The target is a P-II family nitrogen regulator from Bacillota, possibly one domain of the full protein. Its site is a largely hydrophobic face of β-strands, bordered by helices, loops and the chain's C-terminus.

Target sequence: MKLLLIVLNKVELLDTLLERFMDNGIHGATILNSTGMARELAKSNHDLPIFGNLRYIIDPEREESKTIFIVLKDEQVEEAKKIVRDVVGDISKPDTAVIFTLPVLSAEGVDF

Starting design, a helical minibinder of 73 residues: SVDRMVRAAKTAMRHWGAYLASKVANGADRERKKQLFRQIADGLIEVLREEGASEEQLRDARRVAEESSALMN

Here is the predicted structure of the unmutated complex.
């Protein structure tokens, strides 16, 4: 068993991605939302760029993203990664998605 | 790039920590979830190290892991 963690920057593709997972027998994805509220950095510093709305861009942790968590059988991992690439496109490009594949903990599903 | 991976790992740890904290049922469950979080966080940090993250980036990722784990306190 493996844990697949997907940090999806193209959040508009989430529904398409989940639909494709379901169509291919991949179930049980958990979607974790960003918990970040807008940082108040702009309130404490007035040396922002000319456009005030740009201050939201200078906080890289304010980027909207979804973290998707799926526990998969070893044989499903490559199919799931392929589905992500099919939906999102070339993930080597910025602002697409980042995929982590981690070994499952000792008692898959039992201690969670 | 490595920078992108570091940012993504930190995001994943923050989201994961918040999710687990919202699901803590009791003290025994809290310890179990903290252990689960640590194993995932250690796995992510190891990937960052393997991909060439600097010591400063790894220290920063560990800081985020500690902050995220503390949500379950």
């Amino acid at each position: 068993m493996k844990l697949l963690l997907i940090v999806l920057n193209k959040v508009e593709l989430l529904d398409t991605l989940l639909e494709r997972f379901m169509d291919n027998g991949i179930h049980g994805a958990t979607i974790l939302n960003s918990t970040g509220m807008a940082r108040e950095l702009a309130k404490s510093n007035h040396d922002l760029p000319i456009f005030g709305n740009l201050r939201y861009i200078i906080d890289p942790e304010r980027e909207e993203s979804k973290t998707i968590f799926i526990v998969l059988k070893d044989e499903q991992v490559e199919e799931a990664k392929k589905i992500v690439r099919d939906v999102v496109g070339d993930i080597s490009k910025p602002d697409t998605a980042v995929i982590f594949t981690l070994p499952v903990l000792s008692a898959e599903g039992v201690d969670f | 790039s490595v920078d992108r991976m570091v940012r993504a790992a930190k995001t994943a740890m923050r989201h994961w920590g918040a999710y687990l904290a919202s699901k803590v049922a009791n003290g025994a469950d809290r310890e179990r979830k903290k252990q689960l979080f640590r194993q995932i966080a250690d796995g992510l940090i190891e990937v960052l190290r393997e991909e060439g993250a600097s010591e400063e980036q790894l220290r920063d990722a560990r800081r985020v892991a500690e902050e995220s784990s503390a949500l379950m306190n």

All structures and outcomes here are computed predictions, which real binding may not follow. Each candidate carries binder mutations and is compared with the parent sequence, the best design up to that point.

## Positions 12, 22 and 67

What do A12I, S22F and E67Q do together? The candidate ranks higher and becomes the parent sequence. On the binder's first helix, A12 only grazes target V7 and T67, whereas I12 nestles among L5, V7, T67 and F100, plausibly filling a hydrophobic hollow. Binder F22 adds contact with target E40, while position 67 stays off the interface. The credit cannot be divided.

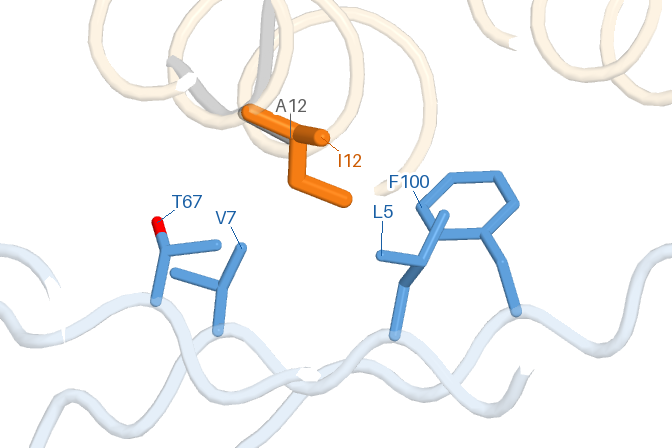
A12I beside target L5, V7, T67 and F100, with the old side chain gray, the new one orange and target residues blue. Only one of the repeated predictions is pictured each time, with dashes for its possible hydrogen bonds; the text follows the consensus of the predictions, so the two can differ.

## Positions 7, 8 and 40

How does the binder take R7M, A8P and I40M? It ranks far lower. The pose shifts, M7 loses arginine's faint contact with target E61, and M40 meets target L5 instead of L3. P8 keeps alanine's partners, but proline lacks a backbone NH and may strain the helix.

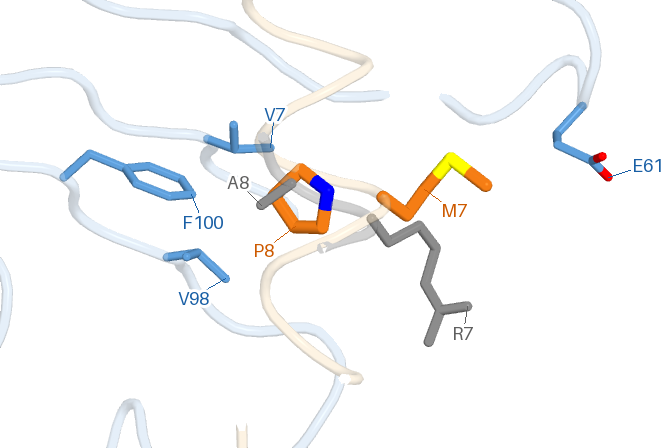
A8P and R7M with target V7, E61, V98 and F100.

## Lysine at 12

What happens with I12K alone? This candidate ranks far lower, and no reliable pose emerges. The likely cause is a charge placed where isoleucine lies against the target's nonpolar L5, V7 and F100.

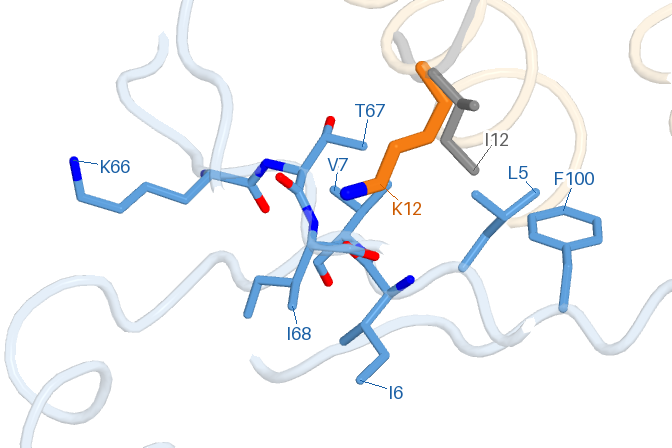
I12K laid onto the parent's pose, near target L5, V7, T67 and F100.

## Positions 5 and 16

Where do M5R and W16L leave the design? It ranks higher, and both mutations join the parent sequence. Binder R5 keeps methionine's contact with target F100 and adds a hydrogen bond to the I99 backbone. The smaller L16 gives up target L32 but still meets F69 and F112. Either mutation could be responsible.

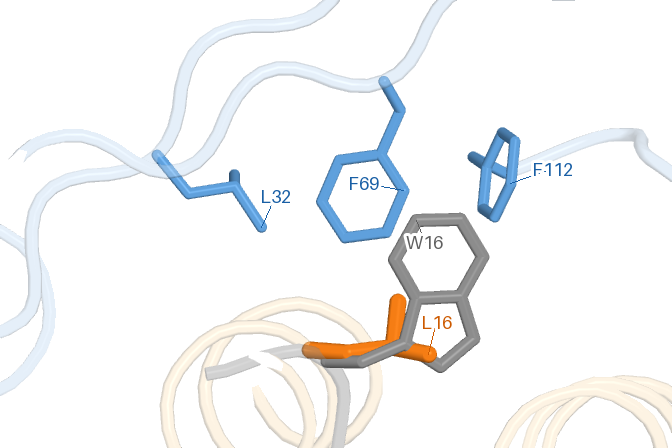
W16L with target L32, F69 and F112.

## Positions 32, 33 and 44

What about R32S, K33P and L44A, on the second helix? Together they rank far lower. S32 loses a marginal contact with target E108, and P33 loses lysine's hydrogen bonds to the backbone of target D111 and F112. Leucine at 44 rests against target L5, F100 and L102, while alanine only brushes the last two. Polar anchoring and hydrophobic cover disappear together.

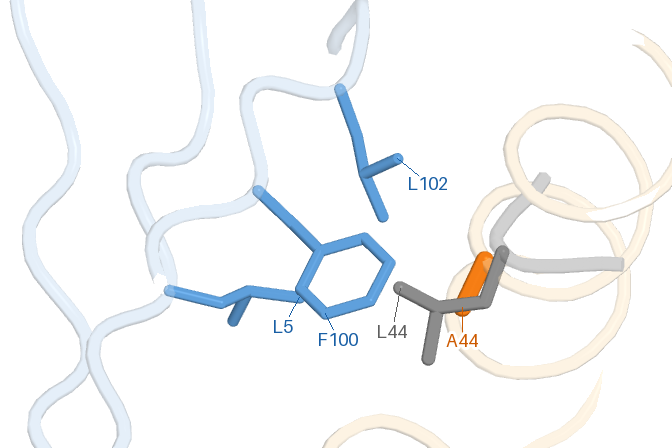
L44A with target L5, F100 and L102.

## Valine at 4

How does R4V fare? It ranks higher and is carried forward. Binder R4 hydrogen-bonds to the backbone of target I91, S92, K93 and A97 and touches P94, whereas valine merely skims V98. Meanwhile, binder R7 gains salt bridges to target E61 and E63, and A18 reaches target I58. Releasing one attachment may let the helix settle better elsewhere.

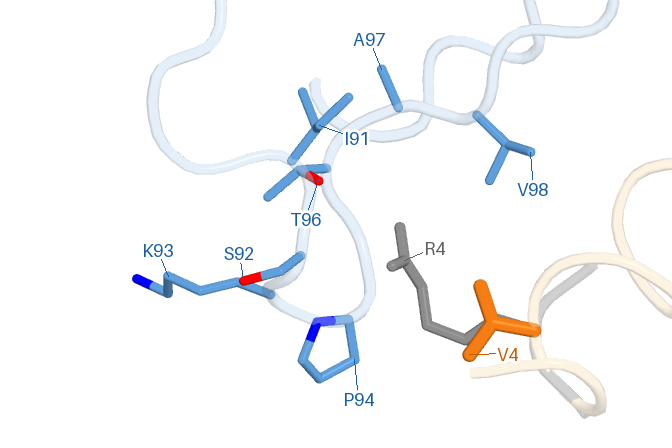
R4V with target I91, S92, K93, P94, A97 and V98.

## Positions 14 and 36

What follows from R14L with L36Y? The pair ranks far lower. Position 14 trades target I58 and P60 for N53, Y56 and I57. Y36 keeps leucine's partners, target G109 and F112, and adds a backbone hydrogen bond to G109. However, binder R7's salt bridges vanish, which may outweigh the gains.

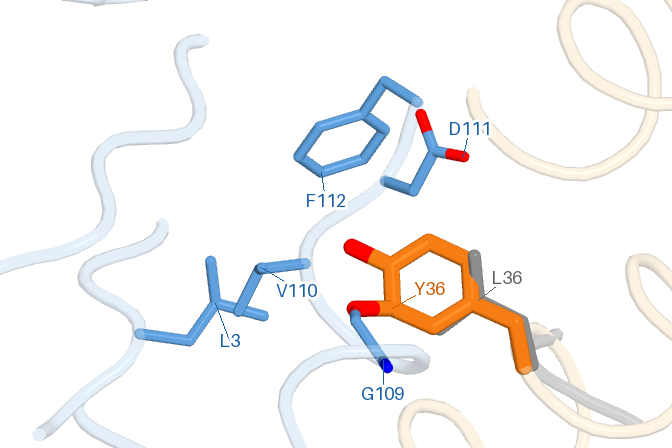
L36Y with target G109, V110, D111 and F112.

## Positions 8 and 43

What does the added bulk of A8W and G43I do? The result ranks far lower. W8 extends beyond target V7 and V98 to N9 and E63, and I43 firms up contact with target L102. Yet binder H15, A18 and Y19 lose target N33, I58 and F69 respectively, suggesting that the bulk displaces the first helix.

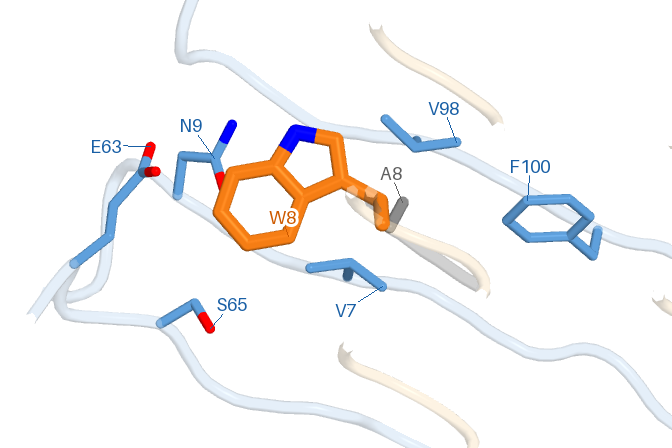
A8W with target V7, N9, E63 and V98.

## Positions 16 and 18

How do L16I and A18V compare with the parent sequence? They rank lower. I16 still meets target F112, but V18 keeps only M37 of alanine's partners, losing I58, and binder R7's salt bridges disappear. Both new side chains are β-branched, which may suit this helix less well.

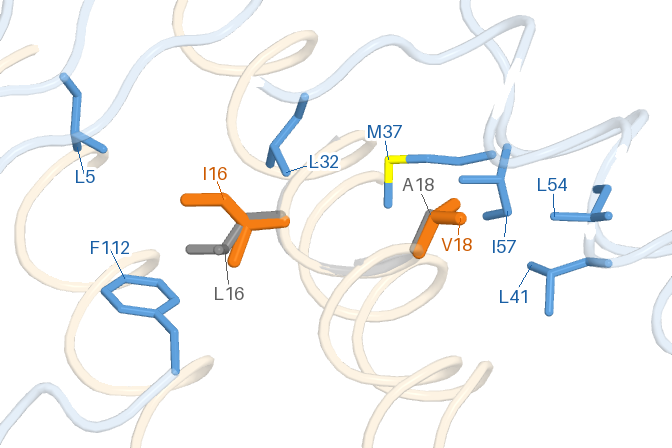
A18V and L16I with target L32, M37, L41 and F112.

## Positions 24, 25 and 43

What comes of V24I, A25K and G43S? The candidate ranks lower. Position 24 stays off the interface, and S43 sits more firmly against target L102 than glycine does. K25 loses alanine's contact with target S44, as do binder F22 and N26, while K23 loses its hydrogen bond to target F112. This end of the helix appears to loosen.

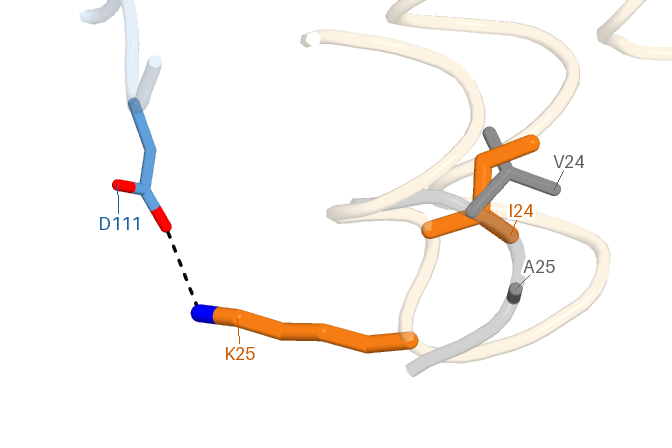
A25K and V24I, with the old binder laid onto the new pose and target D111 drawn.

## Positions 18, 23 and 40

And if A18P, K23F and I40L come together? The design ranks far lower. P18 leaves target M37 and I58 and may distort the helix. F23 cannot donate lysine's hydrogen bond to the target F112 backbone. L40 only grazes target L3 and L102, where isoleucine lies firmly against L3 and F112. Any of these could contribute.

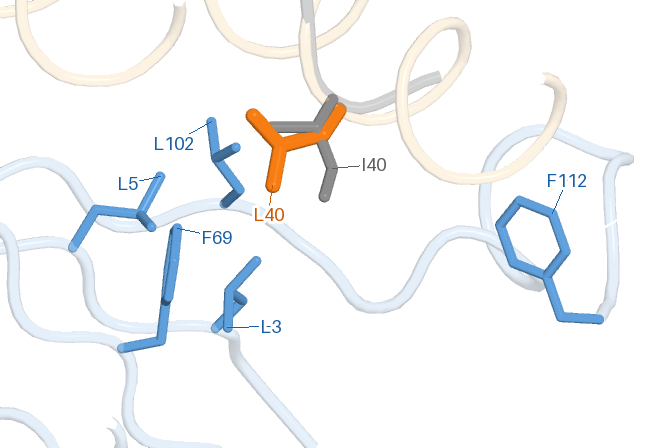
I40L with target L3, L102 and F112.

## Positions 12, 15 and 22

What is the effect of I12T, H15F and F22N? The candidate ranks far lower, with no dependable placement on the target. Threonine brings polarity to isoleucine's hydrophobic hollow, phenylalanine cannot make histidine's hydrogen bonds to target S34 and T67, and asparagine replaces the ring lying against target E40 and S44. Their separate costs are unknown.

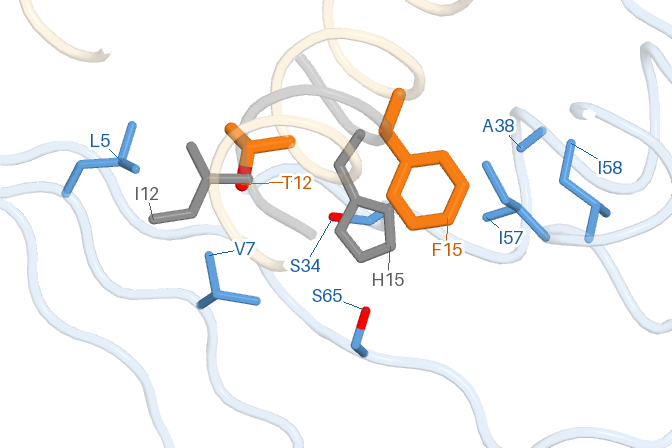
H15F and I12T with target L5, V7, S34 and I58.

## Arginine at 23

Does K23R change anything? It ranks about level, and the parent sequence keeps lysine. Arginine preserves the hydrogen bond to the backbone of F112, the target's C-terminal residue, so either long, positive donor seems to serve.

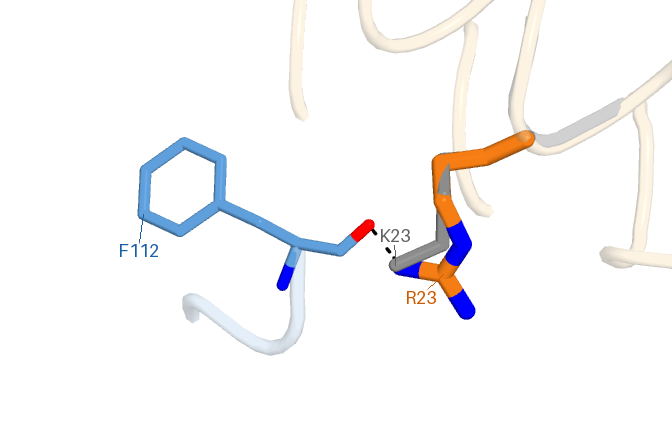
K23R with target F112.

## Positions 7 and 36

Where do R7N and L36Q land? They rank far lower. Short, neutral N7 loses the salt bridges to target E61 and E63. Q36 hydrogen-bonds to the target G109 backbone but gives up leucine's packing against G109 and F112, apparently a poor exchange, though neither mutation is tested alone.

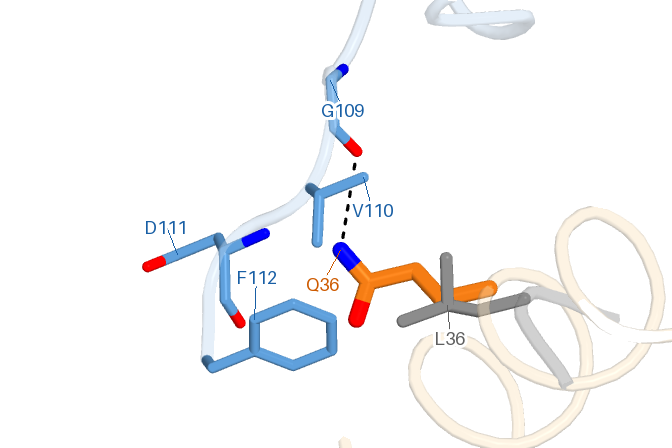
L36Q with target G109, V110, D111 and F112.

## Glutamine at 15

How does H15Q perform? On its own, it ranks lower. Glutamine retains contact with target L32 and the hydrogen bond to T67, but loses N33 and S34, and binder R7's salt bridges also go. Histidine's ring probably combines shape and hydrogen bonding in a way the flexible amide cannot.

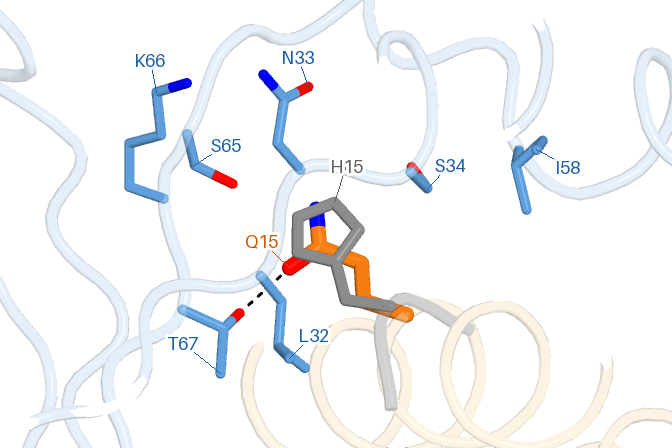
H15Q with target L32, N33, S34 and T67.

## Proline at 23

What does K23P do? It ranks far lower. The hydrogen bond to target F112 disappears, and binder A18 and Y19 lose target I58 and M37. Proline probably disturbs the helix as well as removing the donor.

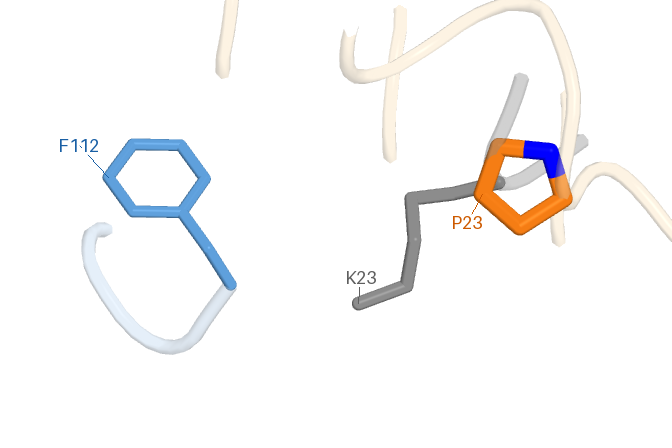
K23P with target F112.

## Methionine at 23

How about K23M? This candidate ranks lower. Methionine is long and suits a helix, but makes no lasting target contact, and binder R14 loses target I58 and P60. Set beside arginine and proline, it suggests that the positive donor matters, with a further cost for disrupting the helix.

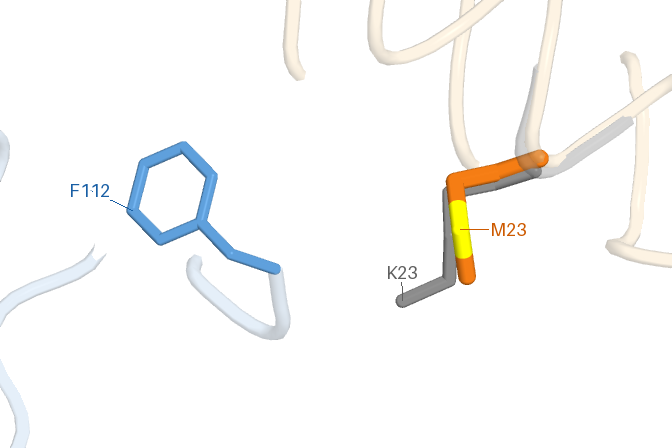
K23M with target F112.

## What the target wants

The best design carries R4V, M5R, A12I, W16L, S22F and E67Q. It ranks far higher than the start, and its interface is predicted with confidence.

Final sequence: SVDVRVRAAKTIMRHLGAYLAFKVANGADRERKKQLFRQIADGLIEVLREEGASEEQLRDARRVAEQSSALMN

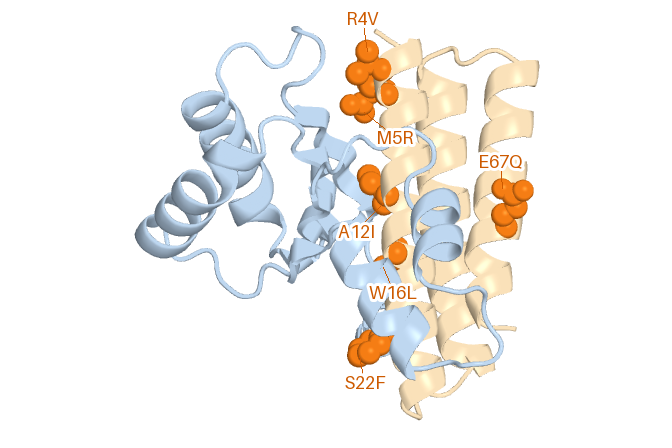
The final complex, with the target pale blue, the binder pale orange and side chains that differ from the start as orange spheres.

The predictions favor a hydrophobic center: binder I12 among target L5, V7 and F100, L44 against F100 and L102, and L16, L36 and I40 around F112. Binder Y19 covers target T30, L32, M37 and F69, and F22 lies against E40 and S44.

Around this center, they favor histidine at binder position 15 for target S34 and T67, and lysine or arginine at 23 for the C-terminal backbone. Valine is preferred to arginine at 4. Candidates with several mutations also point, less certainly, to arginine at 7 for target E61 and E63, arginine at 5 and 14, lysine at 33, and alanine at 8, 18 and 25.

The predictions disfavor charge at position 12, proline within the contacting helices, and extra bulk where alanine already fits. A new hydrogen bond or contact is no guarantee of a higher rank, particularly when the surrounding contacts give way.